The starting design is an antibody Fv set against a lipocalin-like domain-containing protein from Mucilaginibacter, lying across the target's strands and an adjoining loop.

Target: MKTILKIILLPISLWTACTSNKTTGFTPGTYVNHAESTYSVADDTLKISADYQITRRTTYHRTNGQPKHLTKHFTGVWDENKQVLTLTQTGTVLLFRPAEKTLLLGNSIYRKIN

Starting design: VH: EVQLQESGAELMKPGASVKISCKATGYSITSGRIEWIKQRPGHSLEWIGEIYPKLSSTYYNEKVKGKVTFTADASSNTAYMQLSSLTSEDSAVYYCARRRFFIDYWGQGTTLTVSS VL: DIELTQSPATLSVTPGDSVSLSCRASQSVEFNLHWYQQKSHESPRLLIKYVSILESGIPSRFSGSGSGTDFTLSINSVETEDFGVYFCQQDEDNPLTFGGGTKLDIK

Folding the sequences together gives this model.
């Protein structure tokens, strides 16, 4: 009885295979974050290609100031063991969470929109 | 359900001023931007500018320098655009639109007619 | 200002045809290119954001492609509800700009 349920509940190998494959297929995409302070707002969009080229578009608004836009490009190196993408230009680490459809950049949570 | 409801059509004389309202429901205008767009028959859609109400951060297209003023009232969840010194070139449909990361919702448009 | 040039200006088709609408930018807009549909006497509606991401509720017969300066909106098997004007729009740099539009007409 338990052995049969273990076999049925052993979708861990299927989940692991799907998670492994889904993590690799998950990483490319477009991710957004909205951050606020008392005096400013930053809207940030990361586009990550399948070859780990990253385009970061940031729009800043400040109290009584004009909005500013900034676009930057990065190259990422994937670490399969840690499931992170490290940006070679800055050492910034992106941690991917496919089950939550997010990535983490420090304490900031970026939501995947595709 | 997000909606932007603009004020009604306006018939104005040259030299007057008009204030168009854009009332948001289903979200707070302080969570994003309100874009203003002009559409004249026979012309391209023209971005007038934007306001971020939380910060009173405004940006005006250089083509409308001195013509337009944006304001917002968080308590009524309403954004406003004032056009001054009206001419026949100001006759158009005026849209407000929400932009958080991209423009996703548009008001129904306000038709402004300026005639002598 | 970044100029967006759409072609053709008018495209006459029969329902069931497949079409492609072009948008070209005077300089790179990266992936900050969006598509809108405007039917007669209506406000614009978002179809596609960030070049290729379909907005929720938009039929899958719509798709977008391109990068940098050259972008395409495709409609696979046009339906009668698709007739109207299609605009591309960039928000890579201020001022935000729109293309001149492509009118999709019934043949």
């Amino acid at each position: 009885m338990k052995t049969i349920l273990k076999i049925i509940l052993l979708p861990i190998s299927l989940w692991t295979a799907c998670t492994s494959n889904k993590t690799t297929g998950f990483t490319p995409g477009t991710y957004v974050n909205h951050a606020e302070s008392t005096y400013s707002v930053a809207d940030d969009t990361l586009k990550i290609s399948a070859d780990y080229q990253i385009t970061r578009r940031t729009t800043y608004h400040r109290t009584n100031g004009q909005p500013k836009h900034l676009t930057k490009h990065f190259t990422g190196v994937w670490d399969e063991n840690k499931q992170v993408l490290t940006l070679t230009q800055t050492g910034t680490v992106l941690l991917f969470r496919p089950a939550e459809k997010t990535l983490l950049l420090g304490n900031s949570i970026y939501r995947k929109i595709n | 359900e997000v909606q932007l409801q603009e004020s009604g059509a306006e018939l104005m004389k040259p030299g007057a001023s008009v204030k168009i309202s854009c009332k948001a429901t289903g979200y707070s205008i302080t969570s994003g931007r309100i874009e203003w767009i002009k559409q004249r028959p026979g012309h391209s859609l023209e971005w007038i500018g934007e306001i971020y109400p939380k910060l009173s951060s405004t940006y005006y297209n250089e083509k409308v320098k001195g013509k337009v003023t944006f304001t917002a009232d968080a308590s009524s969840n309403t954004a406003y655009m004032q056009l001054s010194s009206l001419t026949s070139e100001d006759s158009a449909v005026y849209y407000c639109a929400r932009r958080r990361f991209f423009i996703d919702y548009w008001g129904q448009g306000t038709t402004l007619t300026v005639s002598s | 200002d970044i100029e967006l040039t759409q072609s053709p200006a008018t495209l006459s088709v029969t329902p069931g045809d497949s079409v492609s609408l072009s948008c070209r930018a005077s300089q790179s807009v990266e992936f900050n290119l969006h598509w809108y549909q405007q039917k007669s006497h209506e406000s614009p509606r978002l179809l596609i954001k960030y070049v290729s991401i379909l907005e929720s509720g938009i039929p899958s017969r719509f798709s977008g492609s391109g990068s940098g300066t050259d972008f395409t909106l495709s409609i696979n098997s046009v339906e009668t509800e698709d007739f109207g004007v299609y605009f591309c729009q960039q928000d890579e740099d201020n001022p935000l700009t729109f293309g001149g539009g492509t009118k999709l007409d019934i043949k």

Numbering is sequential along each chain, and binder residues are labelled VH or VL. VH CDR-H2 runs from target E36 past H61 to the loop at N64 to P67, while VH R33 and F101 lie against target D43. VL covers the surface around target T45, R57 and T71 and reaches I113. All structures here are predicted, and every binding outcome is computed from them rather than measured.

Round 1 tests VH Y52M+F101Y, which shows a large predicted loss in affinity. In the starting design, Y52 of CDR-H2 rests on target V41 and H61, and F101 of CDR-H3 on target V32, N33, H34 and D43. The variant cannot be placed with confidence. Removing one ring or adding a hydroxyl to the other could spoil the fit, but the two effects cannot be separated.

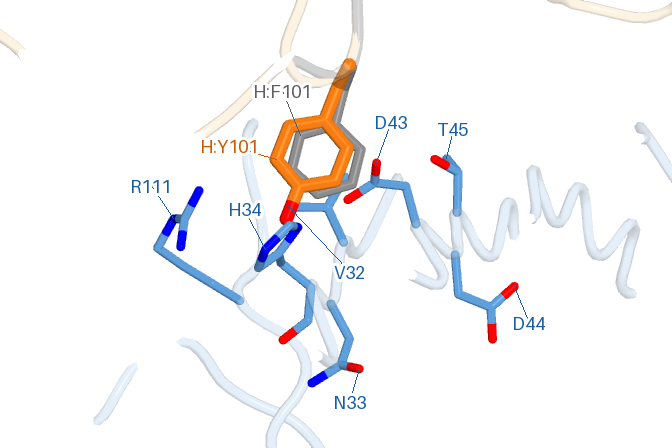
VH F101Y, with the variant laid onto the earlier pose near target V32, N33, H34 and D43, showing the old side chain in gray, the new one in orange and target residues in blue. Here and below, any dashes link polar atoms that lie close in one sampled model; only those that persist from model to model count as bonds in the text.

In round 2, VH E50R+VL I53Y is expected to weaken binding. VH E50 in CDR-H2 only grazes target H61 and P67, and arginine finds no stable partner. In CDR-L2, VL Y53 keeps the isoleucine's contacts with target I113 and N114 and adds packing and a hydrogen bond at T30. However, the pose shifts, and VH K54 loses its salt bridge to target E36. Either substitution could be responsible.

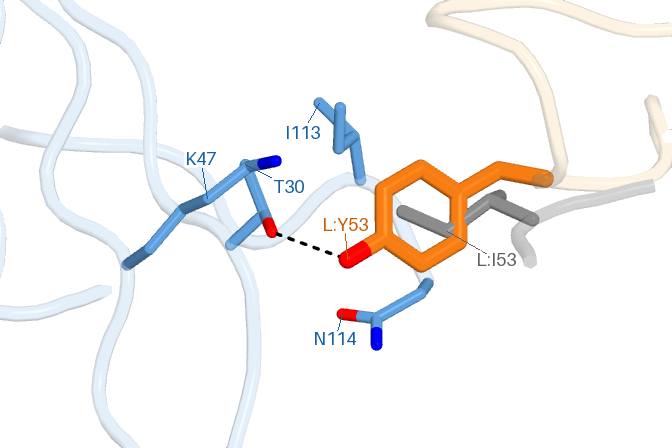
VL I53Y beside target T30, I113 and N114.

Round 3, VH F101V, gives what is probably a much worse binder, according to the prediction. No reliable pose emerges. A short, branched valine presumably cannot cover the patch formed by target V32, N33, H34 and D43 as the phenyl ring does.

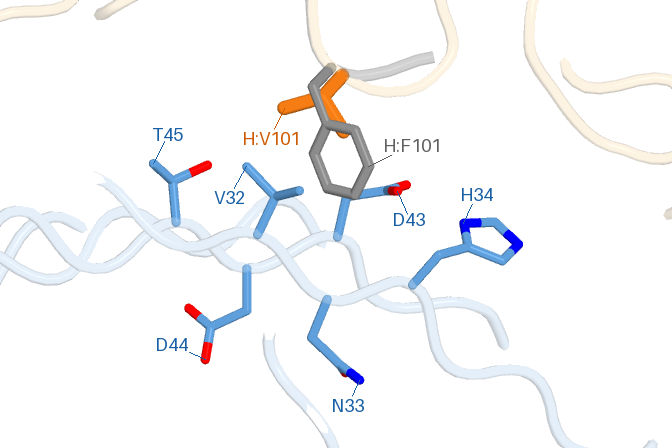
VH F101V with target V32, N33, H34 and D43.

The round 4 variant, VH S57V+VL I53F, is modelled to bind far less tightly than the running best, still the starting design. VH S57 in CDR-H2 hydrogen bonds to target H61 and the G65 backbone, and valine has no hydroxyl for that role. VL F53 puts a rigid ring where isoleucine meets target I113 and N114. The variant's placement is uncertain, and neither substitution is isolated.

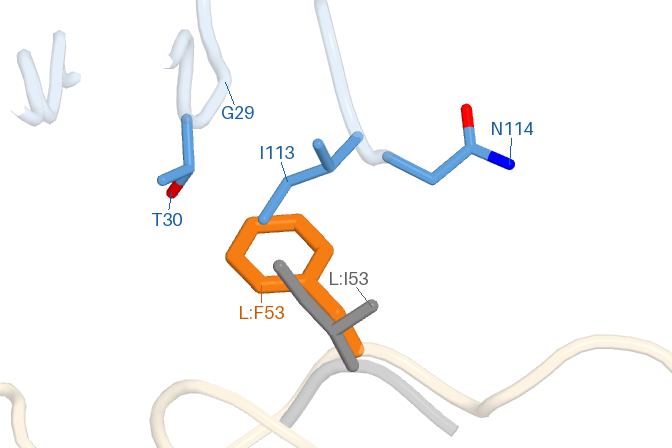
VL I53F near target T30, I113 and N114.

For round 5, the calculations indicate that VL N32G favors complex formation. The CDR-L1 asparagine only brushes target R57, and glycine makes no lasting contact. Nearby, VL D91 gains a salt bridge to R57, while VL E92 loses its backbone hydrogen bond to it. Removing the side chain may let the target arginine settle against the aspartate. N32G is carried forward.

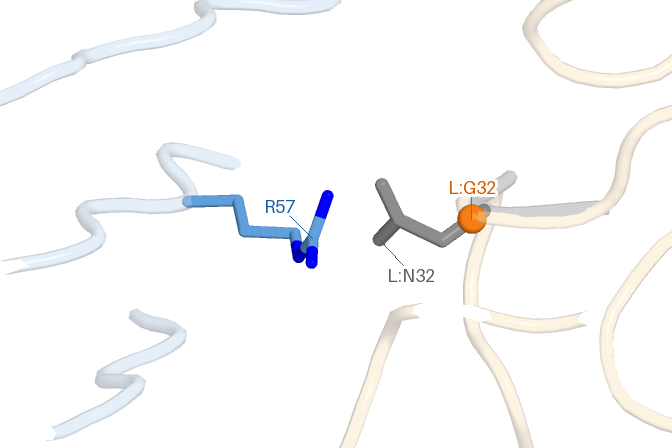
VL N32G next to target R57.

Round 6 introduces VH K54R, with a predicted gain in affinity. Arginine keeps the CDR-H2 lysine's packing and salt bridge with target E36 and its hydrogen bond to the S37 backbone. It also reaches the target S40 backbone, and VH S57 now packs against target H61. The broad guanidinium group seems suited to serving a carboxylate and backbone carbonyls at once. K54R joins the running best.

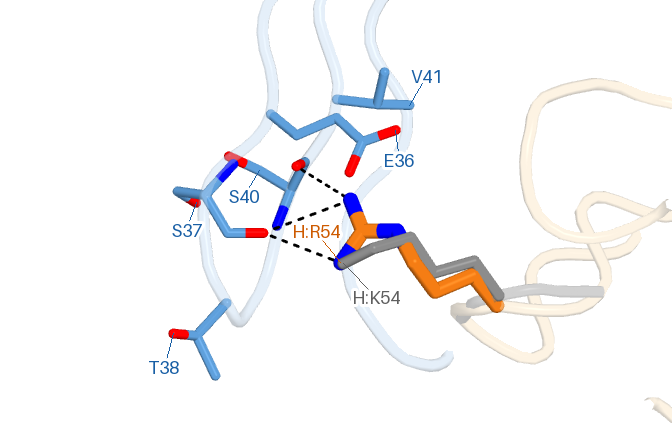
VH K54R among target E36, S37 and S40.

In round 7, VL G32Y is expected to weaken binding sharply. Tyrosine packs against target R57, which glycine hardly reaches, but VL F31 loses its own contact with that arginine. VL E30 also stops packing on target T71, and VH Y59 on target Q66. Since glycine outperforms both asparagine and tyrosine, this spot appears to need free space.

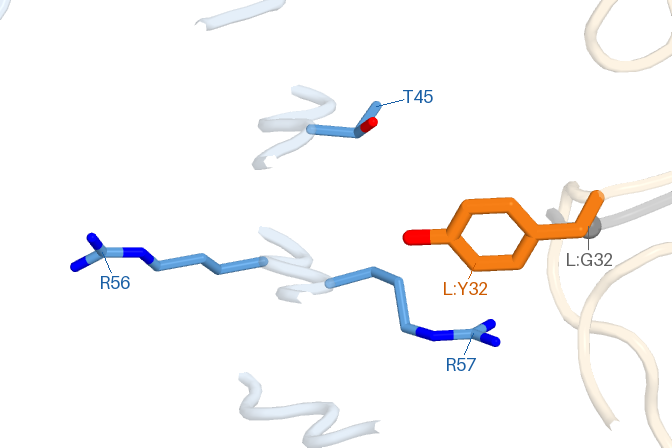
VL G32Y with target T45, R56 and R57.

Round 8 makes VH Y52K, predicted to be a far poorer binder. The tyrosine lies against target V41 and H61, whereas the lysine variant has no dependable pose. Like methionine in round 1, lysine lacks the flat ring that probably fits this surface, and it also adds a charge.

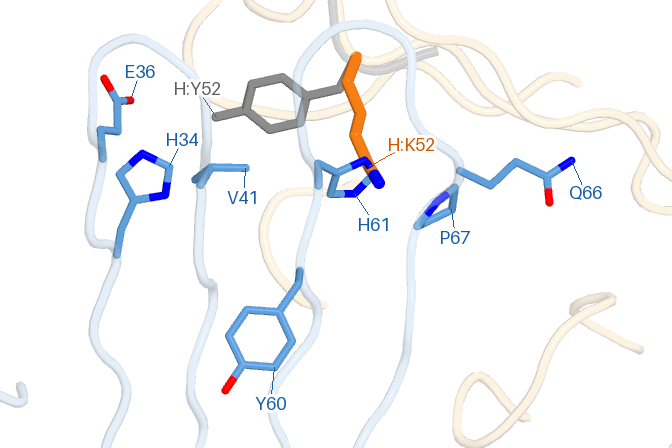
VH Y52K, with the variant laid onto the earlier pose near target E36, V41 and H61.

The round 9 variant, VH S56G, is modelled to bind less tightly than the running best. This CDR-H2 serine has only marginal contact with target N64, and glycine has no persistent contact. Yet VH L55 loses its backbone hydrogen bond to N64, and VH Y59 comes away from target Q66. Glycine's flexibility may loosen the loop that positions both residues.

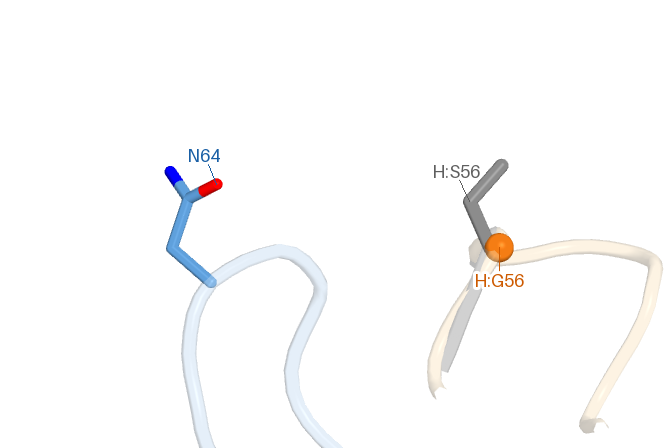
VH S56G beside target N64.

For round 10, the calculations indicate that VH R54S disfavors complex formation. Serine scarcely reaches target E36, so the salt bridge disappears along with the hydrogen bonds to the target S37 and S40 backbone. VH R99 also ends up near the like charge of target R57. Position 54 seems to need length and positive charge.

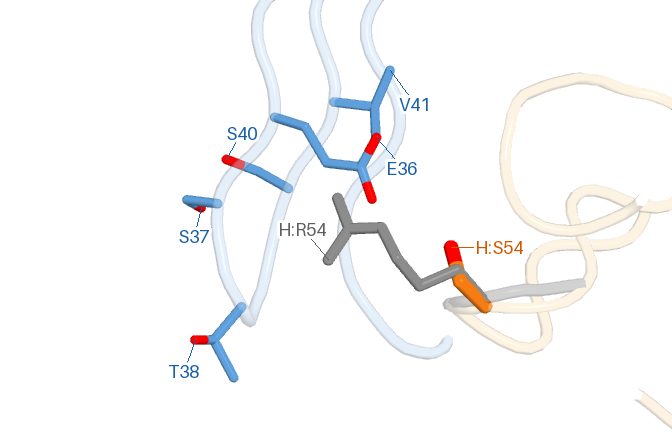
VH R54S with target E36, S37 and S40.

Round 11 tests VL E92S, with essentially no predicted change in affinity. The CDR-L3 glutamate forms a salt bridge to target R57 and a hydrogen bond to T71, and the serine variant replaces these with a backbone hydrogen bond to R57. The charge may be dispensable because VL D91 already pairs with that arginine. The running best keeps E92.

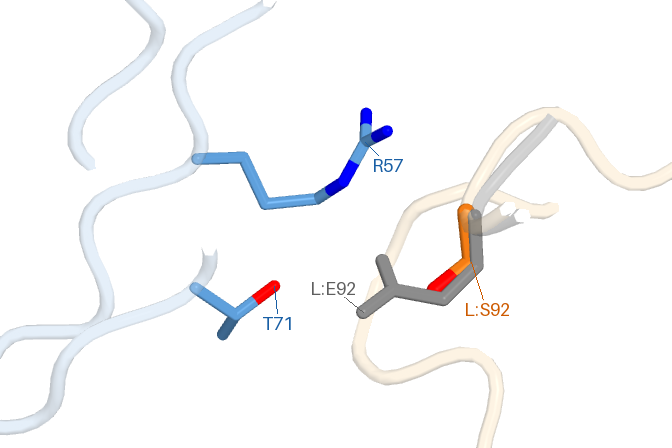
VL E92S near target R57 and T71.

In round 12, VL Y50F+N94L is expected to strengthen binding. In CDR-L2, F50 gives up the tyrosine's hydrogen bond to target T45 but still packs on T30, T45 and I113. In CDR-L3, L94 trades the asparagine's hydrogen bond to target H69 for packing that spans both H69 and P67. The backbones of VL D91 and E92 now bond to target H69, and that of VH F101 to target R57, while R57 loses its bond to the D91 backbone and its salt bridge to E92. Nonpolar side chains plausibly suit these surfaces, though neither substitution can be credited alone. Both are carried forward.

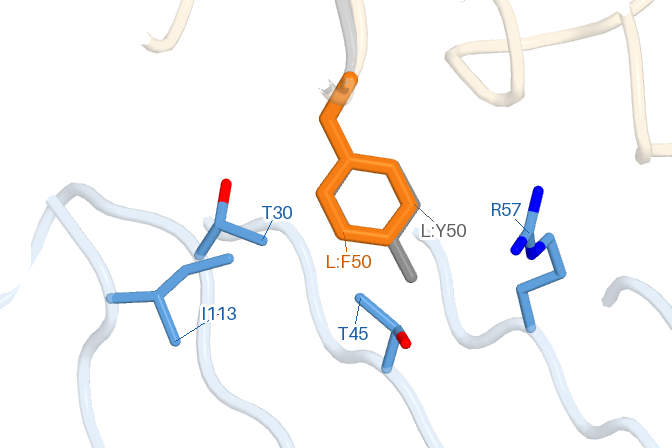
VL Y50F with target T30, T45, R57 and I113.

Round 13, VL F31H, yields a much worse binder in the prediction. The CDR-L1 phenylalanine spans target T45, K47, T55 and R57, whereas histidine retains only K47 and T55. VL D91 gains contacts with R57, but VH F101 loses its backbone bond there and VH R99 approaches the same positive charge. The smaller, more polar ring probably covers the threonines and long basic side chains less well.

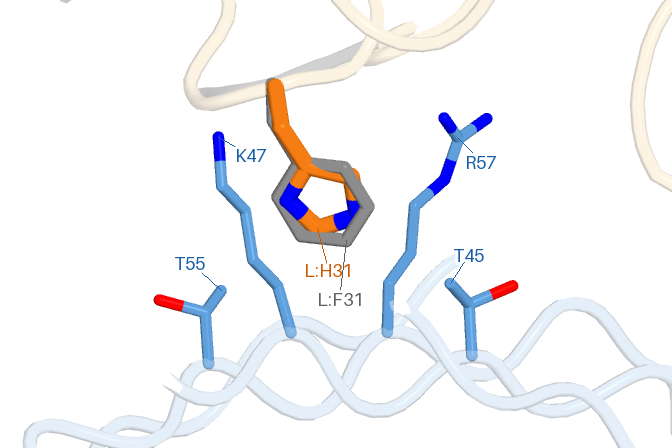
VL F31H against target T45, K47, T55 and R57.

The round 14 variant, VH E50K, is modelled to bind far more weakly than the running best. Glutamate makes only glancing contact with target H61 and P67, and lysine makes none that persists. The losses fall on neighbors: VH R33 no longer packs on target H61, VH S57 releases the target G65 backbone, and VH Y59 leaves target Q66. The glutamate may organize this region by balancing nearby positive charges such as VH R33, which would also fit the arginine result in round 2.

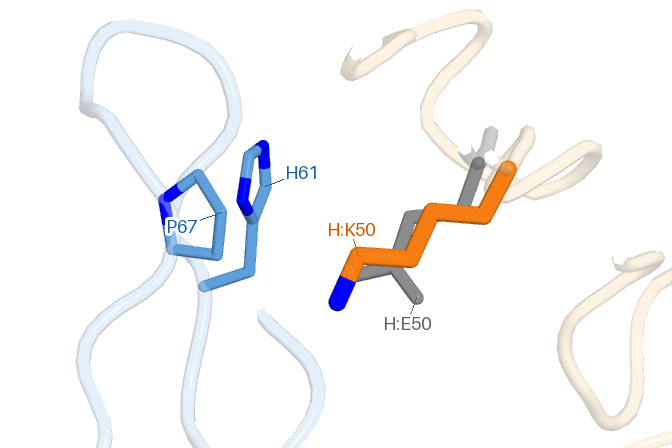
VH E50K near target H61 and P67.

For round 15, the calculations indicate that VH F102M is roughly neutral toward complex formation. This CDR-H3 phenylalanine just skims target I113, methionine has no consistent contact, and VL F50 loses its packing on target T30. The position appears peripheral, and F102 is retained.

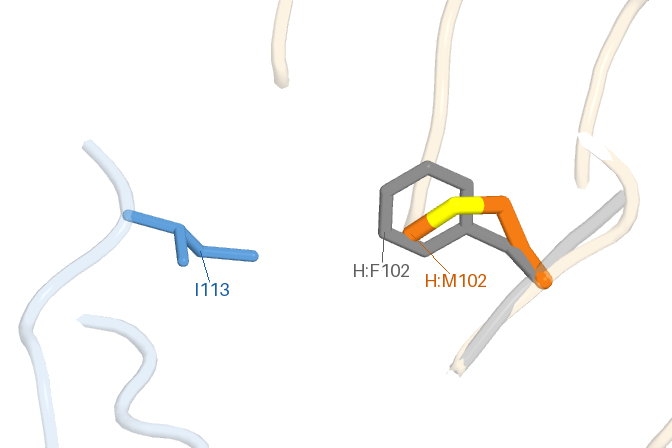
VH F102M beside target I113.

Round 16 tests VH R54Y, giving a predicted loss in affinity. Tyrosine packs on target E36 and V41 and keeps the hydrogen bond to the S37 backbone, but loses the salt bridge and the bond to S40. VH S57 also loses its packing on target H61 and its bond to G65. Bulk apparently does not replace the charge, and arginine stays.

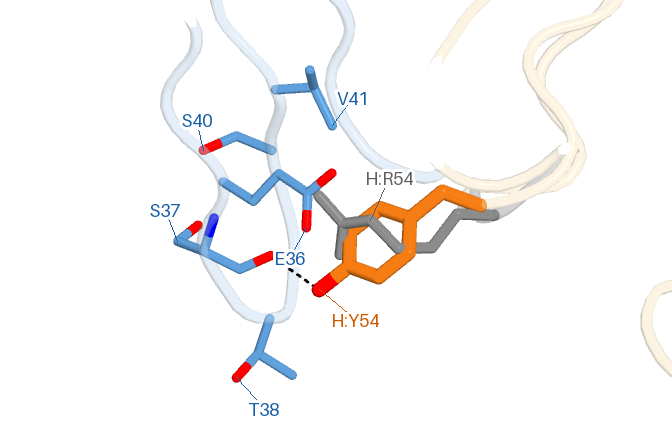
VH R54Y among target E36, S37, S40 and V41.

The best design overall carries VH K54R and VL N32G+Y50F+N94L. Its interface is modelled with confidence, and it is predicted to bind far better than the starting design.

Final design: VH: EVQLQESGAELMKPGASVKISCKATGYSITSGRIEWIKQRPGHSLEWIGEIYPRLSSTYYNEKVKGKVTFTADASSNTAYMQLSSLTSEDSAVYYCARRRFFIDYWGQGTTLTVSS VL: DIELTQSPATLSVTPGDSVSLSCRASQSVEFGLHWYQQKSHESPRLLIKFVSILESGIPSRFSGSGSGTDFTLSINSVETEDFGVYFCQQDEDLPLTFGGGTKLDIK

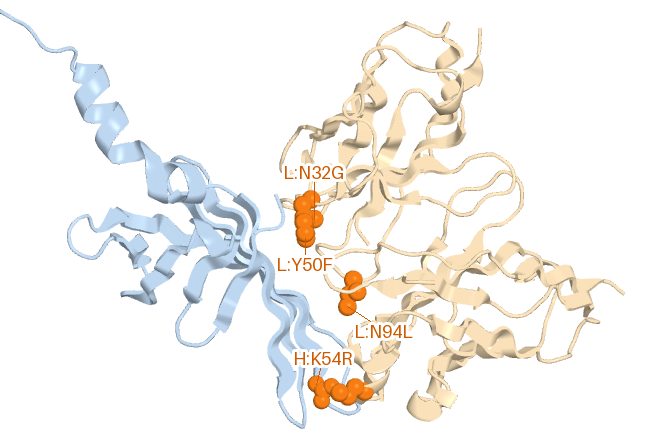
The whole final complex, with the target in pale blue, the binder in pale orange and side chains that differ from the start as orange spheres.

Against this target, the predictions favor aromatic rings at three sites: VH Y52 on target V41 and H61, VH F101 on target V32 to H34 and D43, and VL F31 across target T45, K47, T55 and R57. They favor arginine at VH 54, where it pairs with target E36 and bonds to the nearby backbone, and glycine at VL 32, which seems to leave room for target R57 to meet VL D91. VL F50 and L94 are favored as a pair, packing on target T30, T45 and I113 and on P67 and H69, respectively. The best model also retains the salt bridge from VH R33 to target D43, and the hold of VH L55, S57 and Y59 on target H61 and the loop beyond it.

The predictions disfavor lysine at VH 52, valine at VH 101, histidine at VL 31, an uncharged residue at VH 54 and bulk at VL 32. They also disfavor a positive charge at VH 50 and glycine at VH 56, although both positions make little direct contact. Aromatic residues at VL 53 and valine at VH 57 appear only in double variants that fare worse, so their individual effects remain open. VL 92 tolerates serine and VH 102 tolerates methionine, with little predicted change.